# Designing a minibinder against a bacterial cysteine hydrolase

The binder covered a surface of this bacterial cysteine hydrolase made up of an exposed β-strand, the helices on either side and several nearby loops. All structures and binding outcomes described here were computed, and none was measured.

Target sequence: MSAFYATSLEAILRANKIDRLLIAGVSSSWAVHSAVRDAHDRDYEVVVVEDACAAASEEEHLAAMRLMAHITHVTTSHAVGEL

Starting binder, 85 residues: MKKISEKEFDKIVKKYKKKGKISKRVFKNKKRVYEALGLPPVFFDKKTGIFLDIQEKGGKKIAFIFKNPPFSKKNYLLDKKFFSQ

Structure prediction before any mutation:
């Protein structure tokens, strides 16, 4: 389930005029991927922190990251300080 | 979502660690993101396990969304081999 569904998340983001949205968590292929697509559809500058994500398997995780890389920037926790 | 203090954030994180809901690798890398952005997170949603941290860096307003497994899910199974590095 996307972080945007039935939560106050979008209202808070809009009130704060967020430029860039970093997303991570569990699971890479479900909740994270859903949030990434919803954020992309809302025209946020989206960045996924892939090493702060996990799925049921490495294969599932990598597949999710390949798909998300088409619509967002994928980075690591070591590189976020350079954003 | 509920606005939380740094003390509340620390308690929630300790609970996730104690319950084994977050692997050591994911926890370490999540912590590195928080350190780069300046802790603590601003909001937490107990039902979804979502942390939201809002910071300003380099003239940009940045939000970090981190999705934890919900506390109500007793057995959130991750591939332990994937995380054993």
């Amino acid at each position: 389930m996307s972080a945007f569904y039935a939560t106050s998340l979008e209202a808070i983001l809009r009130a704060n005029k967020i430029d860039r949205l970093l997303i991570a968590g569990v699971s890479s292929s479900w909740a994270v991927h859903s949030a990434v697509r919803d954020a992309h559809d809302r025209d946020y500058e989206v960045v996924v922190v892939e090493d702060a994500c996990a799925a049921a398997s490495e294969e599932e995780h990598l597949a999710a990251m390949r798909l998300m890389a088409h619509i967002t920037h994928v980075t690591t926790s070591h590189a976020v300080g350079e954003l | 979502m509920k606005k939380i203090s740094e003390k509340e954030f620390d308690k929630i994180v300790k609970k996730y660690k104690k319950k084994g809901k977050i692997s050591k690798r994911v926890f370490k890398n999540k912590k590195r993101v928080y350190e780069a952005l300046g802790l603590p997170p601003v909001f937490f949603d107990k039902k979804t396990g979502i942390f939201l941290d809002i910071q300003e860096k380099g003239g940009k307003k940045i939000a970090f969304i981190f999705k934890n497994p919900p506390f109500s899910k007793k057995n959130y199974l991750l591939d332990k081999k994937f995380f054993s590095q």

In the starting model, the binder's third strand paired with target R20 to V26. Its second helix lay against target D51, A52, S77, H78 and V80, its N-terminus and second strand met target L9 and I12, and its C-terminal helix reached target A54 to E58. Substitutions always refer to the binder. Each variant was built on and compared with the current lead, initially the starting design.

## The binder's termini and central strand

D53→T/Q85→E — predicted call: better. Neither position, one in the second strand and one at the C-terminus, held a lasting contact with the target before or after, so the contacts did not explain the gain. Both substitutions were carried into the current lead.

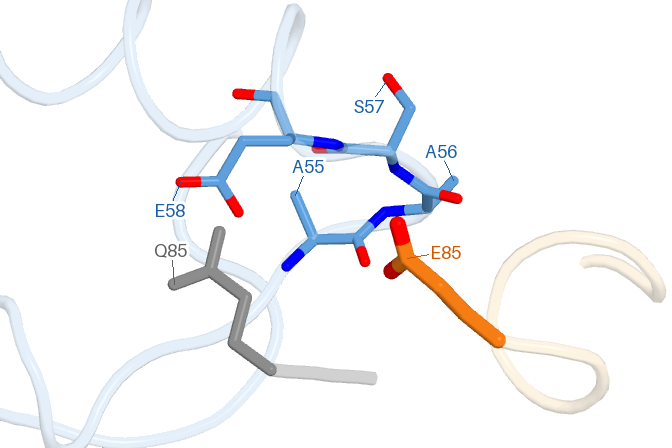
Q85→E near target A55 to E58, with the old binder laid onto the new pose, the old side chain gray, the new one orange and target residues blue. These views use one predicted model apiece and draw its polar contacts as dashes; the text goes by what most predictions agree on, which may be fewer bonds.

Applied to this lead, M1→V/F66→R/F82→L was predicted to be highly detrimental to binding. Binder V1 kept target I12 but lost methionine's contacts with target S8 and L9. In the central strand, F66 had covered target A24 and G25, whereas arginine only grazed A24, plausibly a poor exchange on so nonpolar a patch. Binder L82 gained contact with target V26, A55 and A56, but the variant was dropped.

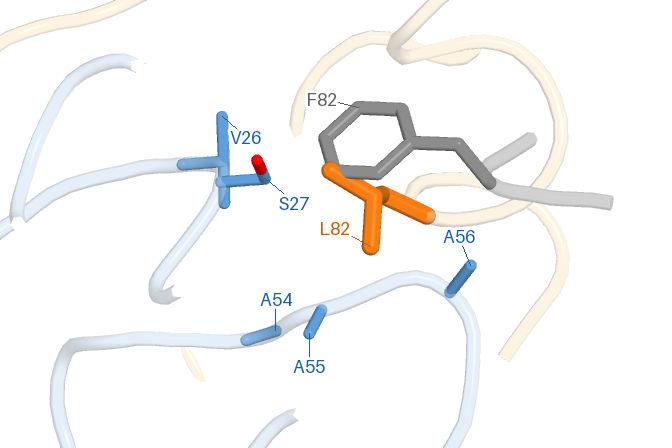
F82→L beside target V26, S27 and A54 to A56.

Carrying R25→L/L52→A/K61→H, the binder was expected to attach far less firmly. Binder R25 had brushed target D51 and C53, L52 had rested on target L9 and I12, and K61 had lain against target I18 while pairing through its backbone with D19 and R20. The variant could not be placed reliably on the target, so its new contacts were unknown. Shortening L52 may have left a hydrophobic gap, though any of the three could have been responsible.

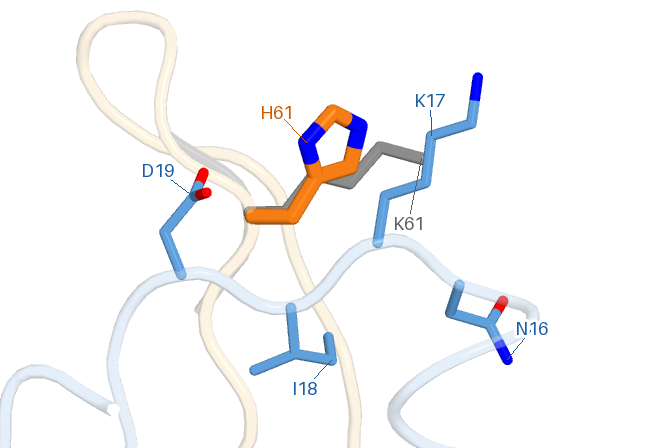
K61→H beside target N16, K17, I18 and D19.

The thing to know about V33→I/F82→Y was that it left the predicted interaction about the same. Isoleucine in the second helix met target V49, S77 and V80 just as valine had. Binder residue 82 stayed at the fringe, skimming target A55 and S57 instead of A54 and A55. These conservative changes were not kept.

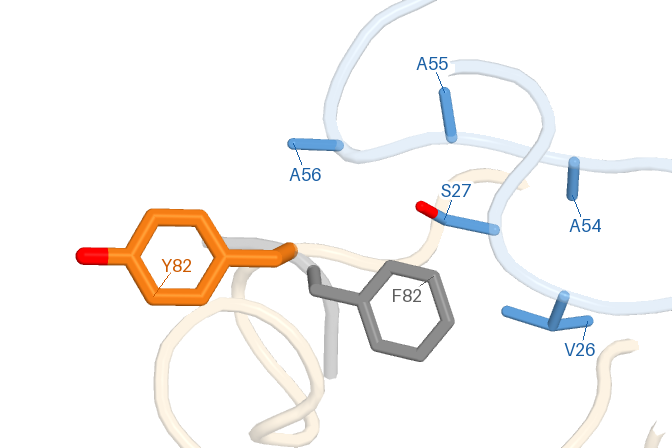
F82→Y near target V26, S27 and A54 to A56.

M1→H/F64→M/K81→S — predicted call: far worse. Histidine gave up binder M1's hold on target S8, L9 and I12. Methionine at strand position 64 still reached target L22 but not A24, suggesting that the broad ring had spanned these residues better. Binder position 81 stayed clear of the target in either form.

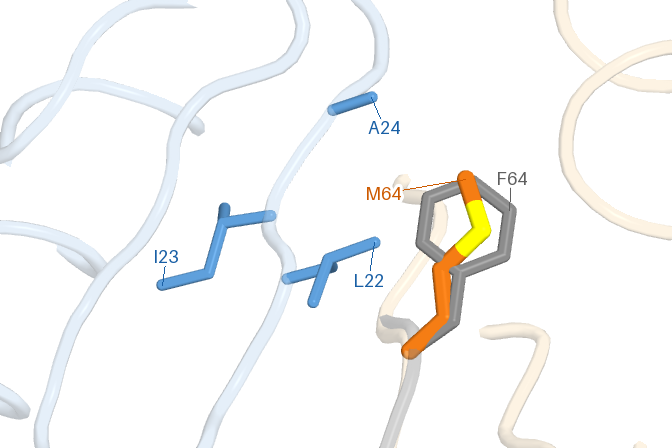
F64→M opposite target L22, I23 and A24.

In the model, F44→Y/K67→V/N68→A was beneficial for binding. Binder V67 preserved lysine's backbone hydrogen bonds to target A24 and V26 and its contact with A31. Valine favors strands and carries no charge, which may have suited this nonpolar spot. Binder residue 44 remained away from the target, and residue 68 still only brushed target V26. Elsewhere, binder N29 gained hydrogen bonds to target D51 and S77. No substitution could be credited alone, and all three entered the current lead.

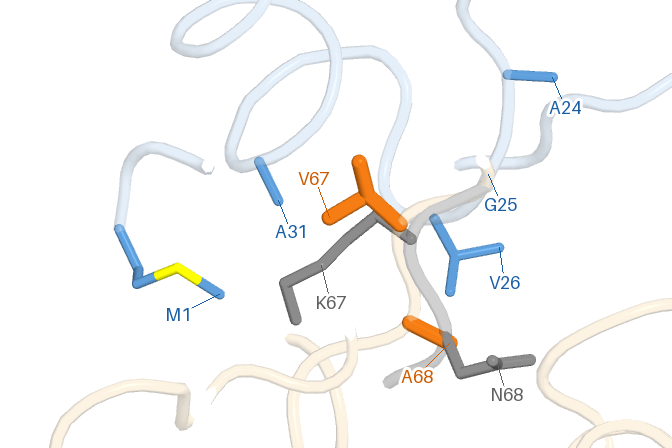
K67→V/N68→A near target A24, G25, V26 and A31.

## The helices facing target V80 and S57

With K31→L/V33→I/I54→L, the binder was predicted to attach less firmly. Binder position 31 did not engage the target, I33 retained target V49, S77 and V80, and L54 retained target N16 and I18. Binder A36, L37 and K57 picked up contacts, while N29 lost a hydrogen bond to target D51. These mixed changes gave no clear cause.

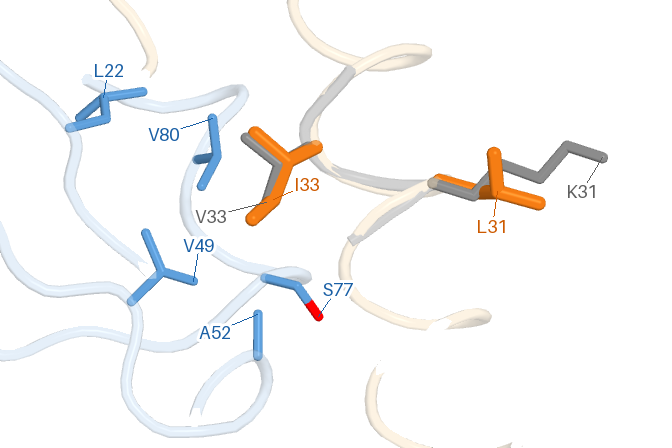
V33→I/K31→L with target L22, V49, A52, S77 and V80.

I50→T/F83→S weakened the computed interaction. Threonine in the second strand still touched target A3, as isoleucine had. In the C-terminal helix, binder F83 had leaned on target S57 and E58, and the small serine no longer did. Losing that ring was a plausible cost, although contacts also shifted elsewhere, including binder I62 leaving target L22.

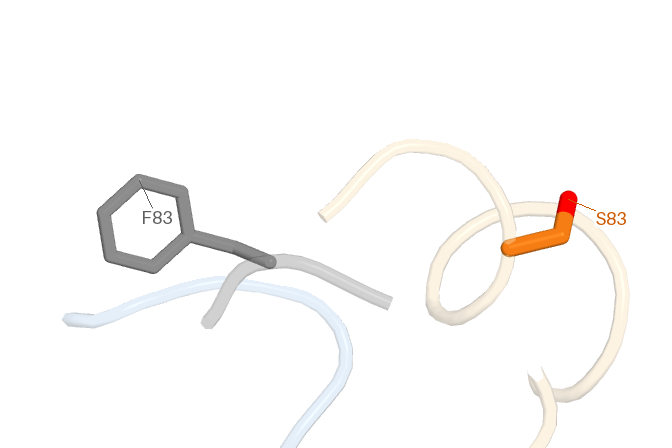
F83→S, with the old binder laid onto the new pose and no target residue close enough to be drawn.

M1→R/V26→F/L77→V — predicted call: far worse. Binder R1 only skimmed target I12, where methionine had nestled against L9 and I12, and V77 lost leucine's contact with target W30. Binder F26 extended beyond target A52 to V26, C53 and A54, but the pose moved and binder N29 lost contacts with target D51, A52 and S77. The ring may have been too bulky for its place, and new salt bridges from binder R25 to target E50 and E58 did not rescue the variant.

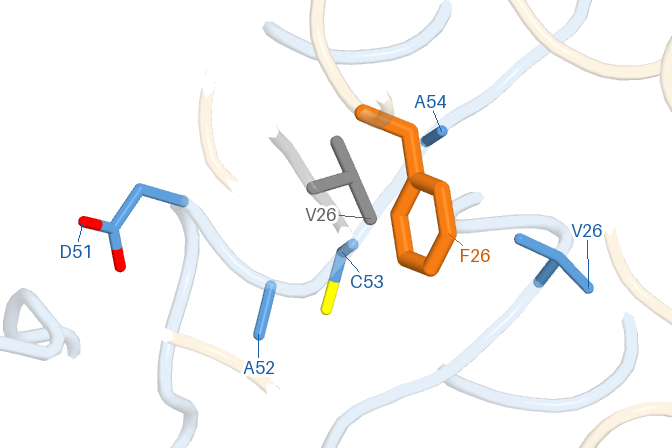
Binder V26→F beside target V26 and D51 to A54.

Applied to the current lead, R25→D/V33→I/F83→M was predicted to be detrimental. Binder residue 25 still grazed target D51, now bringing a like charge near it, and I33 kept valine's partners. Binder M83 touched target A56 instead of S57 and E58, while F64 slipped off target A24. Either charge repulsion or the missing ring at 83 could have contributed.

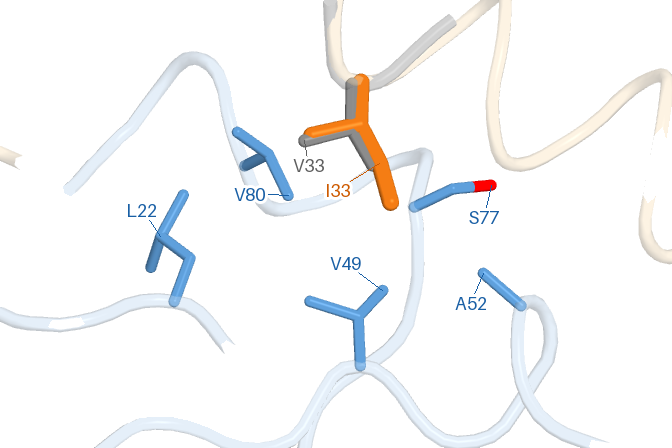
V33→I with target L22, V49, A52, S77 and V80.

Carrying R32→K/F64→K/F82→M, the binder was expected to hold far less firmly. Binder R32 had lain against target S77 and H78 and hydrogen-bonded to them, but lysine hardly reached either. Binder K64 kept target L22 and lost A24, as methionine had. In this lead, F82 had been seated among target V26, S27 and A54 to A56, whereas M82 made only glancing contacts. Binder N29 also lost its hold on target D51 and A52, and salt bridges from binder R25 again failed to compensate.

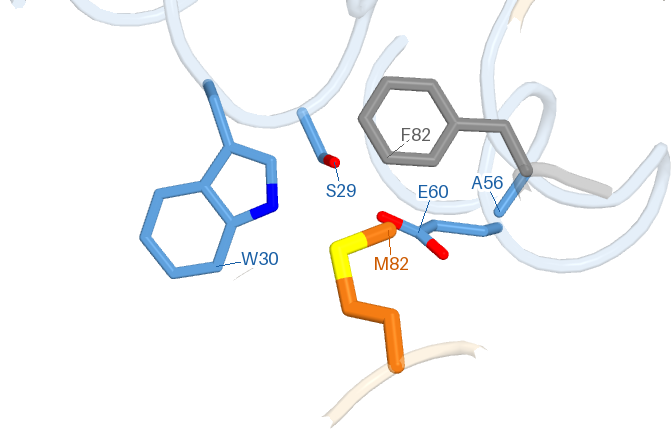
F82→M near target S29, W30, A56 and E60, with the old binder laid onto the new pose.

The point about Y16→H/R32→K/F83→Q was that it weakened the predicted interaction. Binder position 16, in the first helix, lay outside the interface throughout. K32 touched target S77 but lost H78 and the hydrogen bonding, suggesting that positive charge alone could not replace arginine's broad guanidinium group. Binder Q83 let go of target S57 and E58.

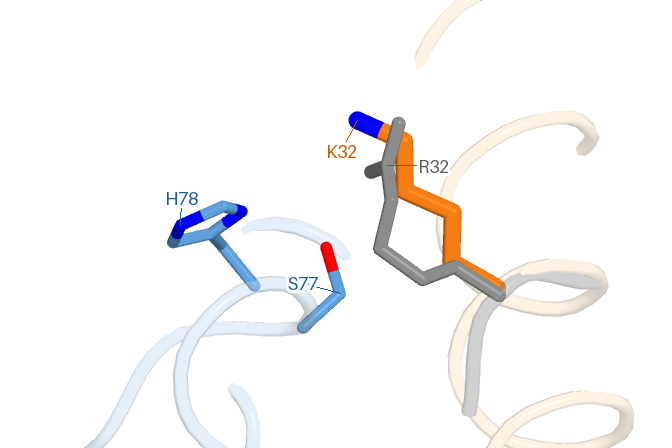
R32→K opposite target S77 and H78.

K31→L/V33→I — predicted call: worse. The pair therefore lost ground without I54→L as well. Binder L31 stayed off the target and I33 kept its usual partners, while binder A36 gained target V80 and N29 lost hydrogen bonds to target D51 and S77. The helix may have settled differently, but V33→I had appeared in a neutral variant on an earlier lead, so the cause remained unresolved.

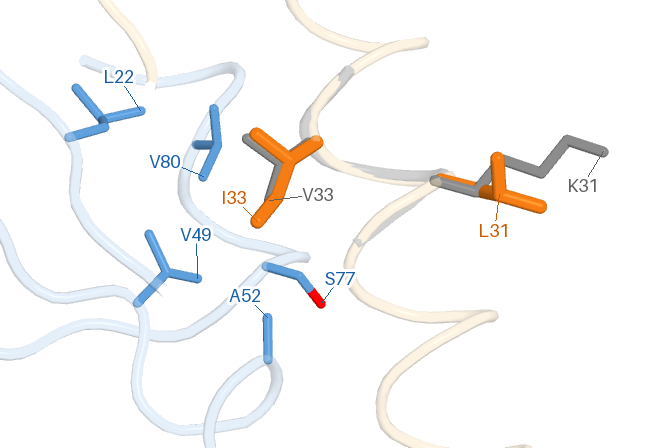
V33→I/K31→L near target V49, A52, S77 and V80.

## The second helix and the interface rim

On the same lead, K30→L/L39→E/D79→N was predicted to be beneficial for binding. The direct changes were small: binder L30 skimmed target A52 as lysine had, loop residue 39 stayed off the target, and N79 newly brushed target W30. Binder A36 and L37 came to rest on target V80, and K57 on G81, perhaps reflecting better seating against that target helix. Binder V33 lost target V49 and N29 lost a hydrogen bond to D51, so that bond was evidently dispensable. All three substitutions joined the current lead.

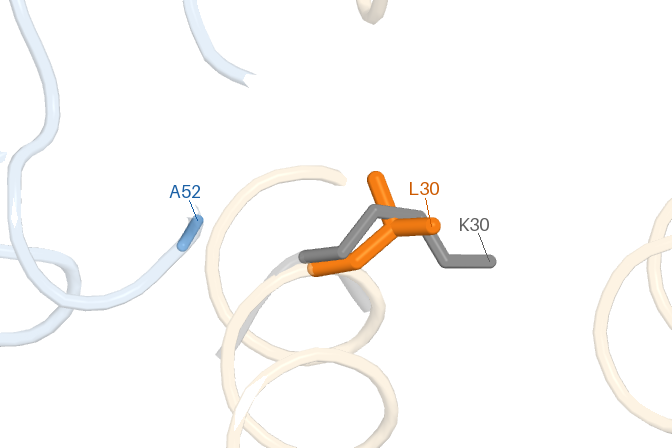
K30→L beside target A52.

With K21→E/L30→V, the binder was expected to attach less firmly. Binder residues 21 and 30 still just grazed target V26 and A52, respectively. Farther away, binder L37 lost target V80, and V67 lost target A31 and V32. Valine is less comfortable in helices than leucine and may have disturbed the seating, but the charge reversal at 21 could also have mattered.

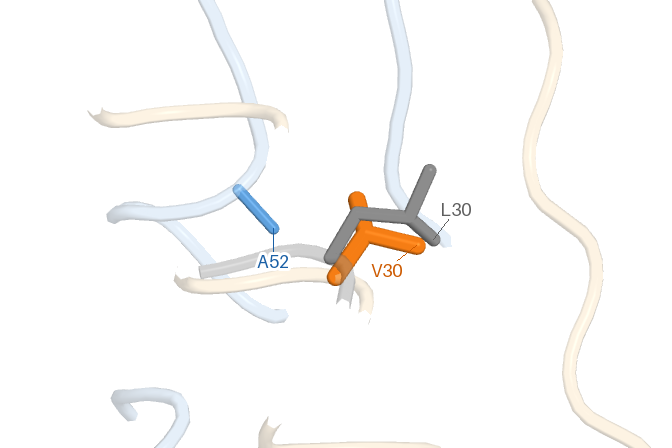
L30→V beside target A52.

R32→M/L37→I weakened the modelled interaction. Binder M32 still lay on target S77 and H78 but could not supply arginine's hydrogen bonds, and I37 scarcely reached target V80, where leucine had fitted. Binder N29 also left target A52, and K57 no longer rested on G81. The result was consistent with a need for polar bonding at 32 and leucine's shape at 37, without separating the two.

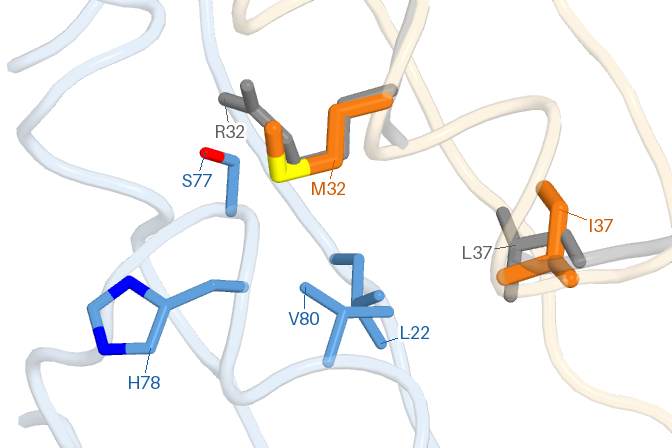
R32→M/L37→I with target L22, S77, H78 and V80.

R25→E/L37→N/K60→F — predicted call: far worse. Binder E25 lost arginine's light touch on target D51. Polar N37 left target V80 and only brushed L22, and binder A36 lost V80 too. Binder F60 lay against target D19, removing lysine's like-charge encounter with target R20 but also its salt bridge to E45. Both hydrophobic fit and charge pairing probably suffered.

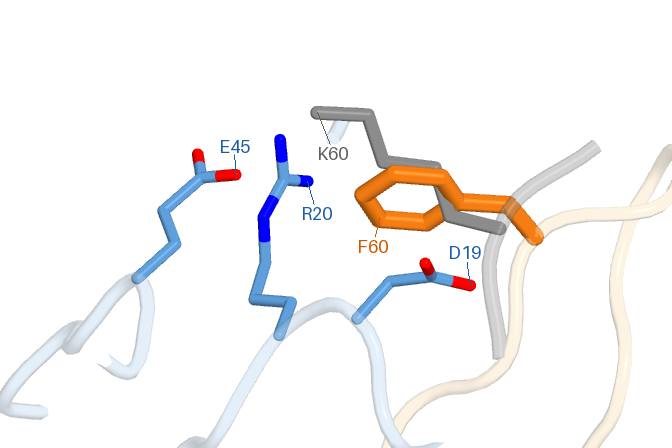
K60→F near target D19, R20 and E45.

Applied to the current lead, I22→V/A68→N/P70→K was predicted to be detrimental. Shortening binder I22 removed its contact with target V26, while restoring N68 brought that loop closer to the same residue. Binder position 70 did not engage the target either way, and N29 lost its hydrogen bond to target S77. The lost hydrophobic contact, or a looser loop without proline, might have explained the decline.

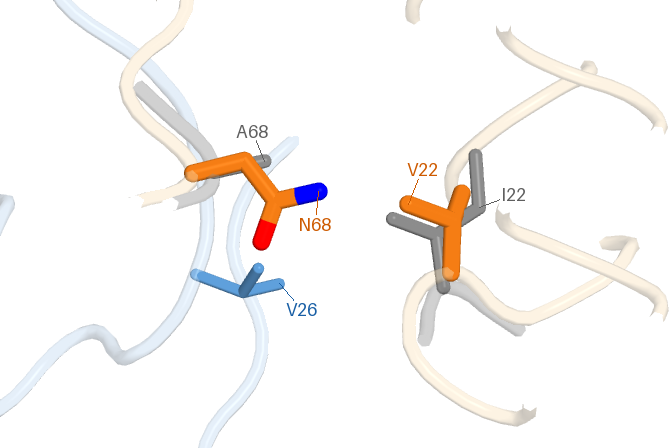
A68→N/I22→V around target V26.

Carrying R32→L/F66→L/P69→A, the binder was expected to attach far less firmly. Binder L32 lost target S77 and H78 altogether. L66 still covered target A24 and G25, but A69 gave up proline's contact with target A31 and merely skimmed V26. The pose moved, separating binder N29 from target S77 and A36 from V80, which suggested that the second helix had lost its anchorage. New contacts from binder K57 and K61 did not make up for it.

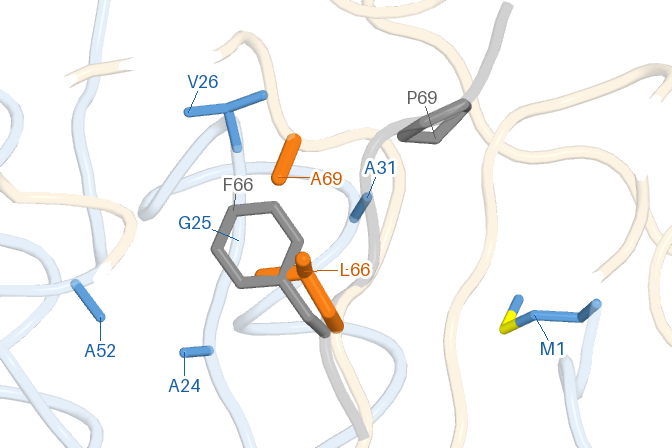
F66→L/P69→A near target A24, G25, V26 and A31.

## The complete interface

The best design carried K30→L/L39→E/F44→Y/D53→T/K67→V/N68→A/D79→N/Q85→E. It was predicted to bind far better than the start, with a confidently modelled interface.

Final binder: MKKISEKEFDKIVKKYKKKGKISKRVFKNLKRVYEALGEPPVFYDKKTGIFLTIQEKGGKKIAFIFVAPPFSKKNYLLNKKFFSE

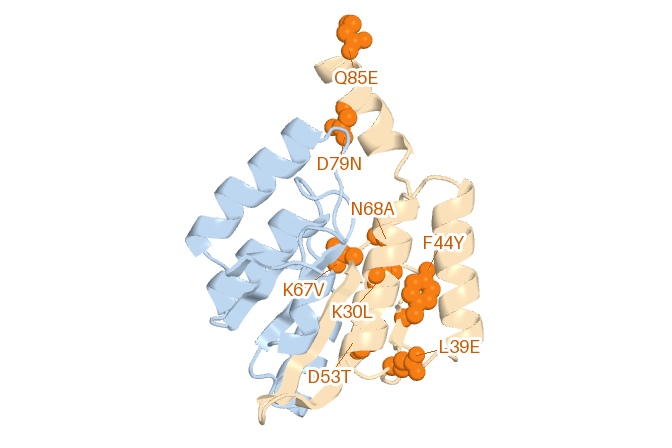
The whole final complex, with the target pale blue, the binder pale orange and side chains that differ from the start shown as orange spheres.

## What this target wants from a binder

The predictions favored a strand paired with target R20 to V26 and lined with nonpolar side chains: binder I62, A63, F64, I65, F66 and V67, followed by P69 against target A31. Every variant replacing F64 or F66 was predicted to bind far less well. The same held for binder M1, which with L52 covered target I12 and L9. At the edge, binder K60 offered a positive partner for target E45.

On the second helix, the models favored hydrogen bonding from binder N29 to the backbone of target D51 and to S77, and from R32 to target S77 and H78. Lysine, methionine and leucine each failed to reproduce that arginine's bonds. Around them, the preferred side chains were modest and hydrophobic, with binder V26 on target A52 and V33, A36 and L37 on target V80. Phenylalanine was also favored at binder 83, although it made no lasting contact in the final model.

Since substitutions always came in groups, these preferences remained inferences. The predictions argued against bulk at binder 26, acids at 25 near target D51, the K31→L/V33→I pair, and trimming or adding charge to the main hydrophobic contacts. The gains came from variants that preserved those contacts and changed mostly the residues around them.